# Nanobody mutations against a bacterial eL8/eL30/eS12/Gadd45 domain protein

The target is a bacterial protein containing a ribosomal protein eL8/eL30/eS12/Gadd45 domain. The site combines a proline-containing loop, the basic helix end before it, and a helix and tail near the C-terminus.

Target sequence: MSNRTRRRLRLRPTLPSTKRSRVKAKRRAETLRLLGLARRAGAVAPGTDAARRSVRRGEARLVLMAGDASGVQLDKIRKELKKRPIPQAILGDRATLGAAIGKAPLAAVAVTDESFATRLLQDLEHEIEVASDVEGQR

Starting nanobody, 117 residues: QVQLQESGGGLVEAGGSLRLSCLGSGLISDFLFVGWFRQAPGKEREFVASIKIRGGSTNYADSVKGRFTISRDNAKNTVYLQMSSLKPEDTAVYYCAGYGTRFGVVWGQGTQVTVSS

Predicted structure:
């Protein structure tokens, strides 16, 4: 019997959007794994200060922020991003983002390699924002 | 390789309107998004508006919401910024900029917008 049947029995689905939720969770897990590969390849500036520096230096290709990061922590990097058309997205929470790259909880991470950023952007297509106050996605 | 060129700037009275155009030397459809930034004398450059090329979703700075509209015309390979209800505070050099996965960030040369009181 298919794995789909077993998963339905364990999940006890009750809502029409359950399939959409699983697809979104799978895509997020794949994106986080790719971020881990980028870290091991030296293509990541982890943490708000390192990410901010990489944006200022023109090295950042993509900035990922935790959904539960404090506004105060993110304000400094958002100020730099308002000056530049660098893509940004919310990816997980601080614990999830830190774990993806083998570190303690982090508010932000910059991806500094074009190839990794391109692959990550493909996964994040519908969640990408540019150089603005992302109030609904804190 | 890919270049962006702004046009449509000029002098306009407060309350007036202008439409800026951003023409690409390559296909606009190759960008993930295109946006407008502006820089007033003595100030840092700031975001104005952006549009995702696929899907057409838009985003605006709070200072321009309700007055400016960003749009695209893929057939003409152009992104527009319709500016209405202009204020002296909107005076700046306006830059078109875009991001594409094959070429990174691309900036235009800028076009001056001057709003007189």
């Amino acid at each position: 019997m298919s794995n789909r049947t077993r998963r339905r029995l364990r999940l006890r689905p009750t809502l029409p959007s359950t399939k959409r939720s699983r697809v979104k969770a799978k895509r997020r897990a794949e994106t986080l794994r790719l971020l881990g590969l980028a870290r091991r390849a030296g293509a990541v500036a982890p943490g708000t200060d390192a990410a901010r520096r990489s944006v200022r230096r023109g090295e950042a290709r993509l900035v990922l922020m935790a959904g539960d990061a404090s506004g105060v922590q993110l304000d400094k990097i958002r100020k730099e991003l308002k000056k530049r058309p660098i893509p940004q997205a919310i990816l997980g929470d601080r614990a999830t983002l830190g774990a993806a790259i083998g570190k303690a909880p982090l508010a932000a991470v910059a991806v500094t390699d074009e190839s990794f950023a391109t692959r990550l952007l493909q996964d994040l297509e519908h969640e990408i924002e540019v150089a603005s106050d992302v109030e609904g996605q804190r | 390789q890919v270049q962006l060129q702004e046009s449509g700037g000029g002098l306009v009275e407060a309350g007036g309107s202008l439409r800026l155009s951003c023409l690409g030397s390559g296909l606009i459809s190759d960008f993930l998004f295109v946006g407008w930034f502006r820089q007033a004398p003595g100030k840092e450059r700031e975001f104005v508006a952006s549009i995702k090329i696929r899907g057409g979703s838009t985003n605006y700075a709070d200072s321009v919401k309700g007055r400016f509209t960003i749009s695209r015309d893929n057939a003409k390979n152009t992104v527009y910024l319709q500016m209405s209800s202009l204020k002296p505070e909107d005076t700046a050099v306006y830059y078109c900029a875009g991001y594409g996965t094959r070429f990174g960030v691309v900036w235009g040369q800028g076009t001056q917008v001057t709003v007189s009181s």

Every structure and outcome here is computed, and none comes from an experiment.

In the starting model, the binder's Phe33, Phe37, Ala97, Val105 and Trp107 surround target Pro85, while framework residues Glu44 and Phe47 hold target Lys83 and Lys82. Mutations are always in the binder, and each variant is compared with the parent sequence, meaning the best design so far.

## R54K and T101S

Arg54 in CDR2 forms a salt bridge with target Glu125, and Thr101 in CDR3 rests against target Thr118. With both mutated, the binder is predicted to bind far more weakly than the parent sequence, which stays. No reliable pose emerges, so losing reach through shorter side chains is only a guess.

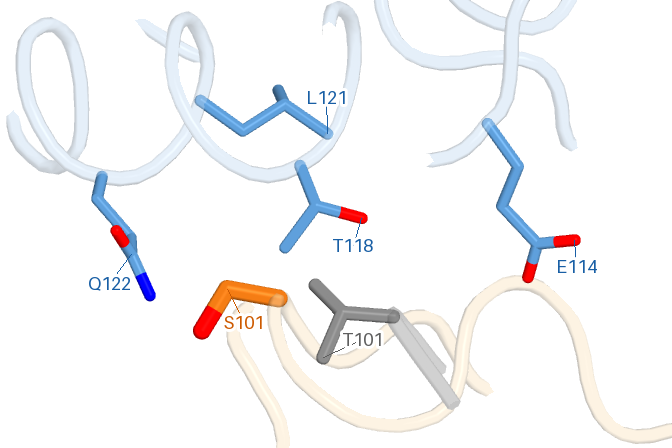
T101S near target Glu114, Thr118 and Leu121, with the old side chain gray, the new one orange and target residues blue. In every panel, a dashed line is a polar contact in that particular model; the discussion ignores those that don't recur across predictions.

## R54H, N59W and T101F

The same positions change along with CDR2's Asn59, which grazes target Val130 and Ser132. Predicted binding deteriorates, and the variant is dropped. Its placement is uncertain, though the added rings may be hard to fit together.

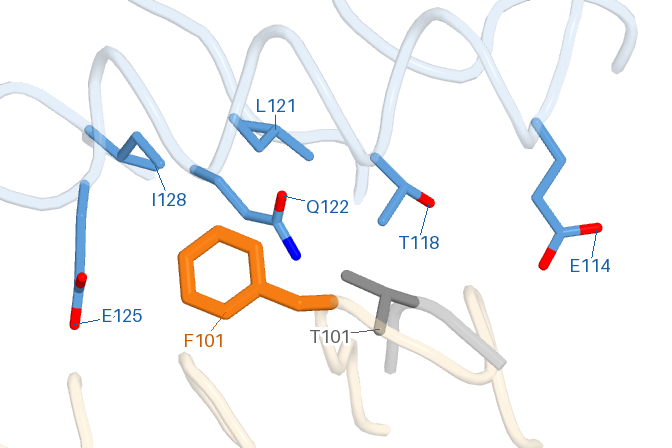
T101F beside target Thr118, Leu121 and Gln122.

## N59Y and A97V

Asn59 skims the target's tail, while Ala97 in CDR3 lies against target Pro85. In a word, the prediction is worse, so the parent sequence stands. There is no dependable pose, but valine's branch could crowd the proline.

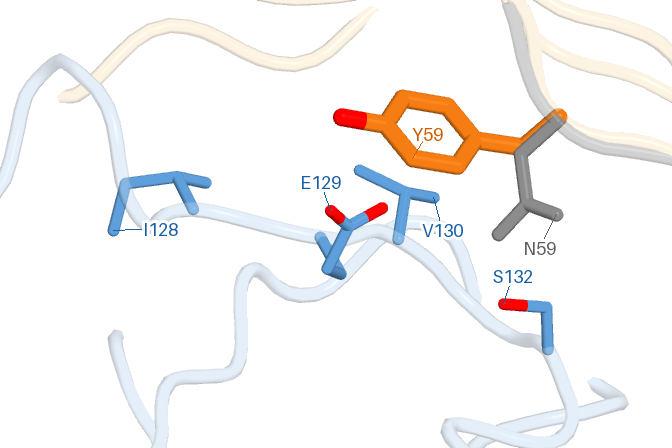
N59Y laid onto the earlier design's pose, near target Glu129, Val130 and Ser132.

## F33Q, G100R and V105L

Phe33 in CDR1 spans target Pro85, Pro87, Ile128 and Val130. In CDR3, Gly100 has no stable partner and Val105 touches Pro85. This variant is expected to bind much more weakly and is discarded. The complex is unresolved, although polar glutamine seems a poor match for so hydrophobic a patch.

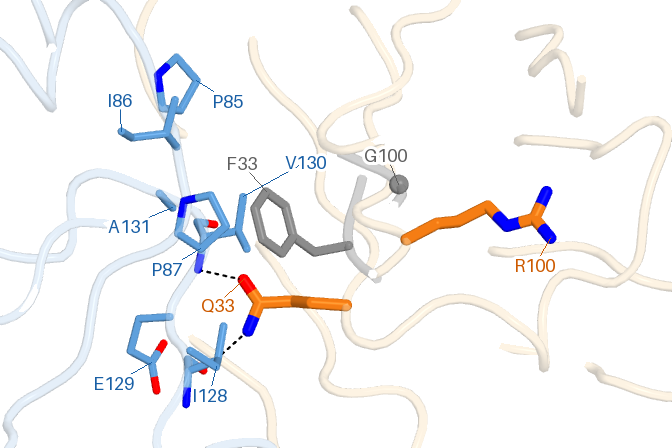
F33Q and G100R with target Pro85, Pro87, Ile128 and Val130.

## F33M and V105I

Both original side chains contact target Pro85, and both replacements are hydrophobic. Modelled binding deteriorates sharply, so neither is kept. No trustworthy pose explains why, but flexible methionine may substitute poorly for a flat ring against prolines.

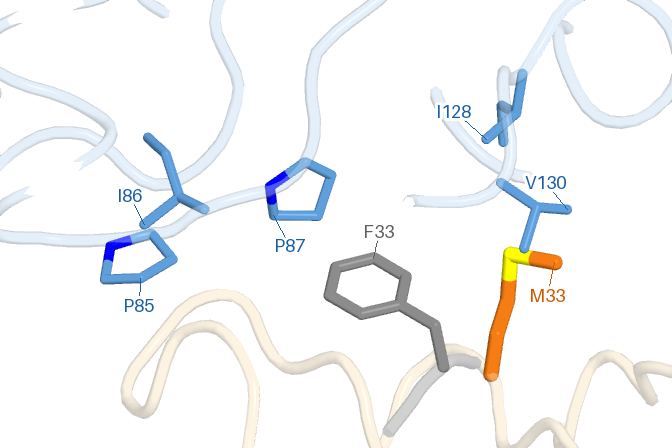
F33M facing target Pro85, Pro87, Ile128 and Val130.

## R54K, T101S and R102K

The mutations facing target Glu125 and Thr118 return, joined by one at CDR3's Arg102, which has no lasting contact. I'd sum up the prediction as much worse, and the parent sequence is unchanged. The binder again lacks a clear pose, and R102K does not rescue the pair.

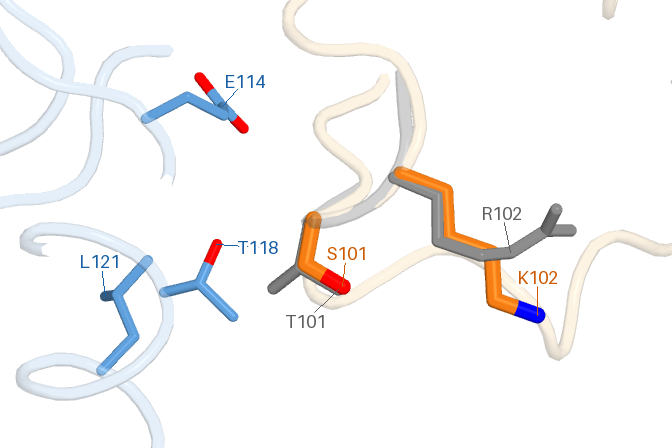
T101S and R102K overlaid on the earlier pose, with target Glu114, Thr118 and Leu121.

## L32V, F33W and N59L

Leu32 in CDR1 leans on target Leu121, Phe33 bridges the proline loop and tail, and Asn59 brushes that tail. The computed result is far weaker binding, so the variant is set aside. Without a firm pose, I can only suspect that tryptophan is too large or valine too short.

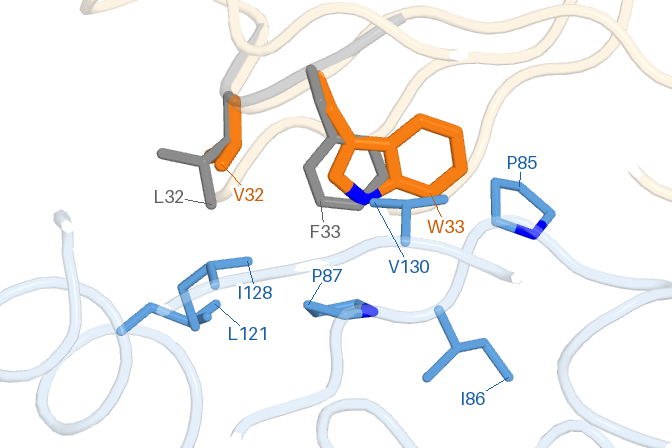
F33W and L32V on the earlier pose, near target Pro87, Leu121 and Ile128.

## F33Y, R54Q and T101I

This adds a hydroxyl to the ring over the target's prolines, removes the charge facing target Glu125, and puts a hydrocarbon opposite target Thr118. Predicted binding falls steeply, and nothing carries forward. The geometry is uncertain, and no single mutation can be blamed.

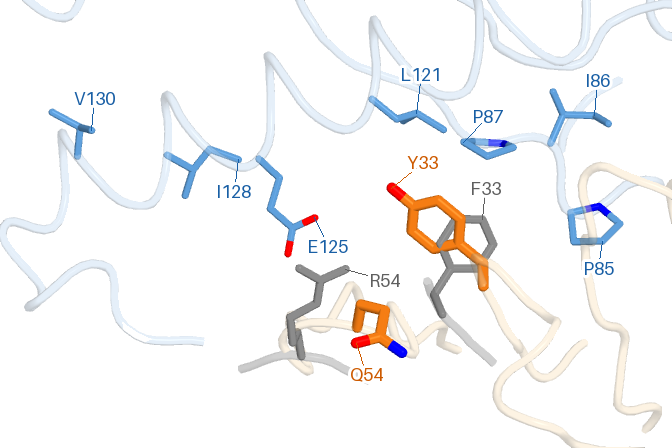
F33Y and R54Q with target Pro87, Glu125, Ile128 and Val130.

## L32K, F33Y and Y99T

F33Y now accompanies mutations of Leu32 and CDR3's Tyr99. Both touch target Leu121, and Tyr99 also covers target Pro87. The predicted verdict is far worse, leaving the parent sequence in place. No convincing complex forms, perhaps because adding a charge and removing a ring strips hydrophobic cover from Leu121.

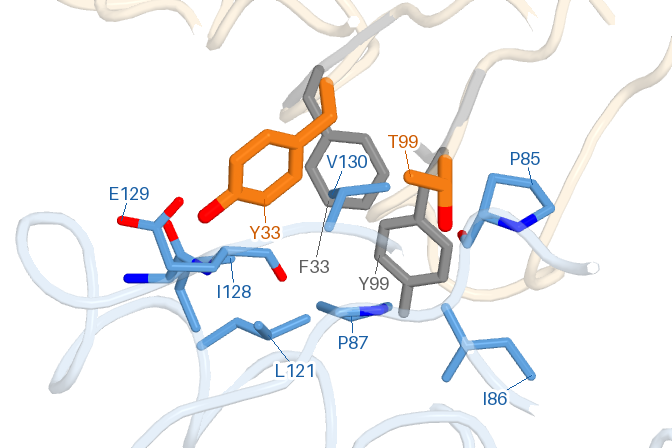
F33Y and Y99T superimposed on the earlier pose, near target Pro85, Pro87 and Leu121.

## F33V and V105L

Around target Pro85, Phe33 shrinks and Val105 grows. This binder is modelled as binding much more weakly and is not retained. Its pose is unreliable, but valine plausibly cannot span loop and tail as a ring does.

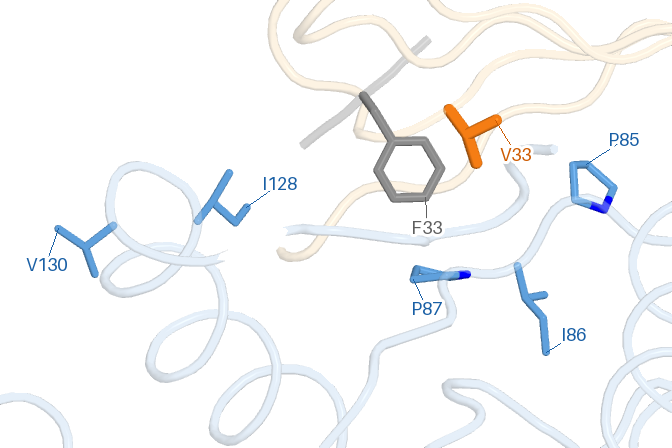
F33V with target Pro85, Pro87, Ile128 and Val130.

## F33W, S50I and Y99I

Phe33 and Tyr99 both meet target Pro87, while Ser50 in CDR2 just reaches target Val130. Expected binding deteriorates greatly, so the parent sequence remains. The contacts cannot be read with confidence, though crowding at positions 33 and 50 or losing the ring at 99 could contribute.

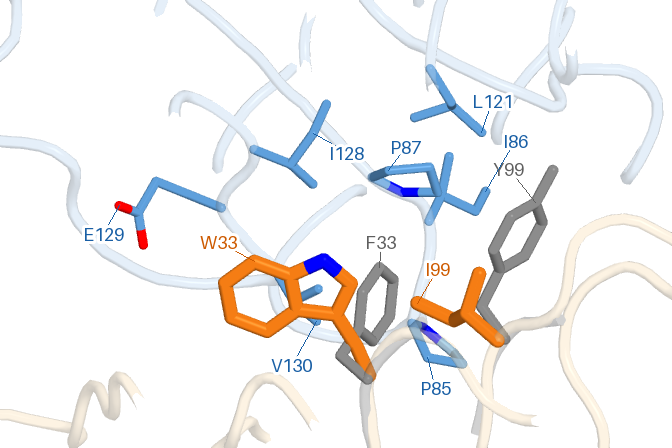
F33W and Y99I placed on the earlier pose, with target Pro87, Leu121 and Val130.

## F33Y, R54K and R102K

Phe33 covers the hydrophobic patch, Arg102 has no steady partner, and Arg54 pairs with target Glu125. In a word, the prediction is better, and this becomes the parent sequence.

Tyr33 keeps target Pro87, Ile128 and Val130 but loses Pro85. Lys54 makes no consistent contact, while Lys102 settles against target Glu114. The binder's Tyr99 gains packing with target Arg61 and Pro85, plus a hydrogen bond to Arg61's backbone. A better seated CDR3 may explain the gain. Each of these mutations also appears in a losing variant above, so context matters.

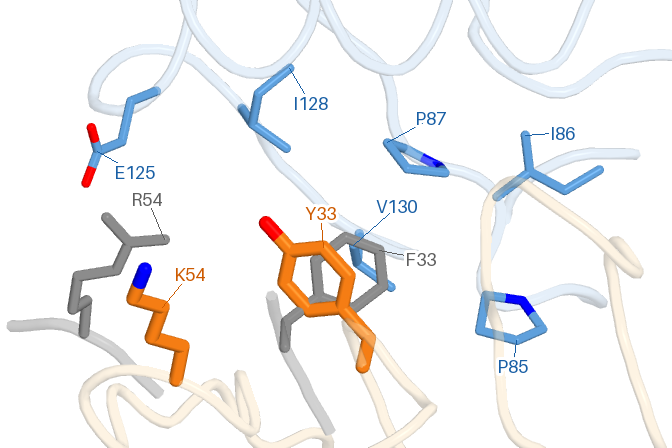
F33Y and R54K with target Pro85, Pro87, Glu125 and Val130.

## L32E, T101Y and G104E

Thr101 now lies against target Glu114 and Ala117 and hydrogen-bonds with Arg61 and Thr118. Leu32 only grazes target Leu121, as CDR3's Gly104 does target Arg61. The variant is predicted to bind far more weakly and is dropped. No pose is well defined, but burying new carboxylates or crowding CDR3 could be costly.

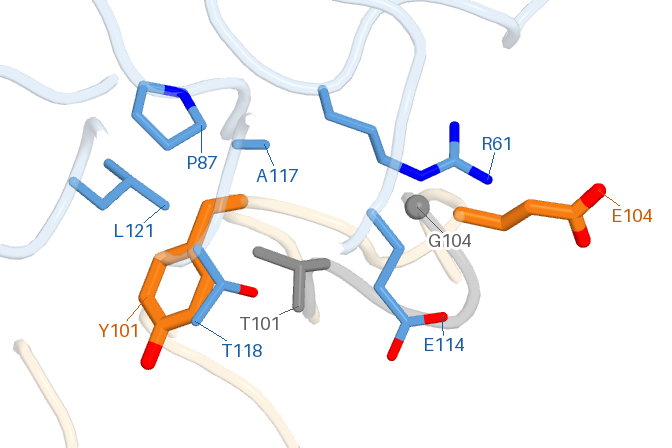
T101Y and G104E laid onto the earlier pose, near target Arg61, Glu114 and Thr118.

## Y33F and V105P

Tyr33, over target Pro87, Ile128 and Val130, reverts to phenylalanine. Val105, against target Pro85 and Ile86, becomes proline. Predicted binding improves greatly, and both mutations enter the parent sequence.

Phe33 regains Pro85 and gives up Ile128, while Pro105 nestles against target Arg61 and Ile86. Target Ile128 instead gains packing from Leu32 and a hydrogen bond from Lys52 to its backbone, and Phe47 picks up target Lys82. Tyr99 loses Pro85, and Thr101 loses a side-chain hydrogen bond to target Thr118. Proline may stiffen CDR3 in a useful shape, and phenylalanine may suit the nonpolar patch, but their effects cannot be separated.

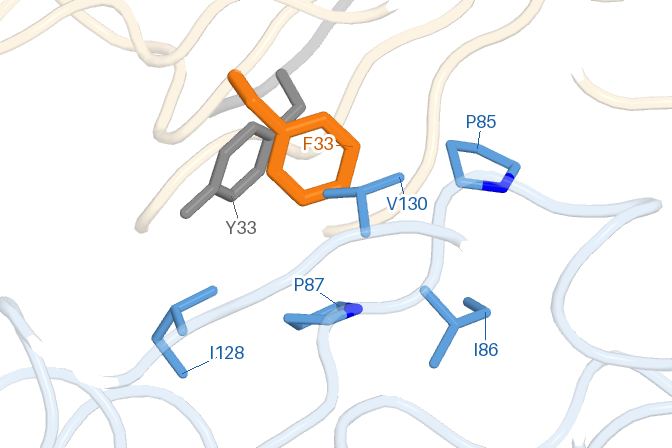
Y33F beside target Pro85, Pro87, Ile128 and Val130.

## F33L and S50G

Phe33 contacts target Pro85, Pro87 and Val130, and Ser50 now also presses on Val130. My summary of the prediction is much worse, so neither mutation stays. The model finds no secure placement, possibly because the smaller residues leave a gap around Val130.

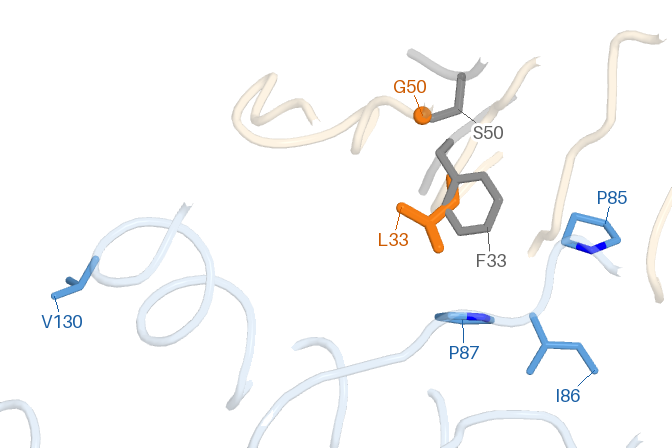
F33L and S50G with target Pro85, Pro87 and Val130.

## V34I, G55S and T101K

Val34 in CDR1 and Gly55 in CDR2 have no persistent target contact, while Thr101 has a backbone hydrogen bond with target Thr118. This binder is predicted to bind more strongly than the parent sequence and replaces it. Ile34 and Ser55 still lack steady partners, and Lys101 only brushes Thr118, so the contacts do not explain the gain.

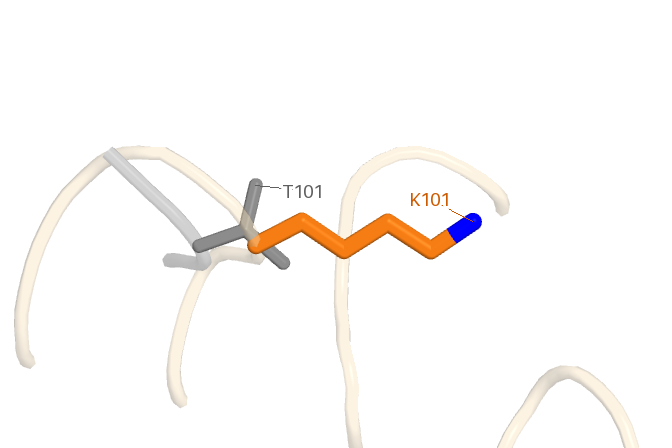
T101K, with no target residue close enough to be drawn.

## The best design: V34I, R54K, G55S, T101K, R102K and V105P

That last variant is the best overall, with a confidently modelled interface and far better predicted binding than the start.

Final sequence: QVQLQESGGGLVEAGGSLRLSCLGSGLISDFLFIGWFRQAPGKEREFVASIKIKSGSTNYADSVKGRFTISRDNAKNTVYLQMSSLKPEDTAVYYCAGYGKKFGPVWGQGTQVTVSS

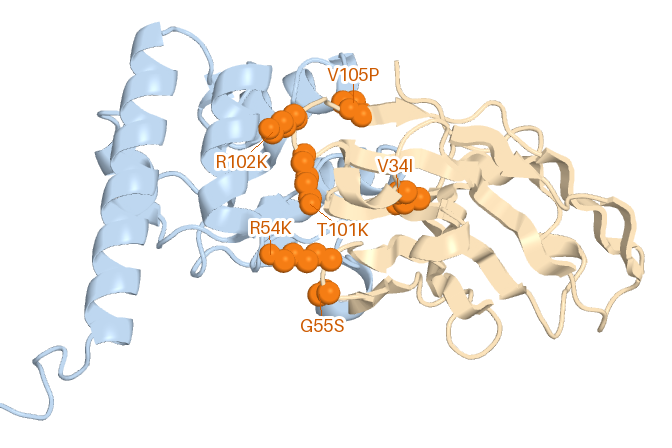
The whole final complex, with the target pale blue, the binder pale orange and side chains that differ from the start as orange spheres.

## What this target wants

The predictions favor hydrophobic cover over target Pro85 and Pro87, centered on the binder's Phe33 and supported by aromatic Phe37, Tyr99 and Trp107 and small Ala97. Leu32 extends that cover to target Leu121 and Ile128, while Tyr99 and Pro105 engage target Arg61.

Polar contacts surround this core in the final model. Binder Glu44 pairs with target Lys83, Lys52 with target Glu129, and Lys54 with target Glu125, although that last bridge comes and goes. Binder Arg45, Phe47 and Asn59 hydrogen-bond to the target's backbone, and small Ser50 fits against target Val130. The framework contacts and Lys52 are never varied, so their importance is inferred from structure alone.

At position 33, the predictions favor phenylalanine, allow tyrosine in one combination, and disfavor every variant with tryptophan or a nonaromatic residue. They also disfavor variants with a charge at 32, no ring at 99, or extra bulk at 59. Position 101 has no simple rule, since lysine appears in the best design while hardly touching the target. All these mutations come in groups, so treat each single-position preference as an inference.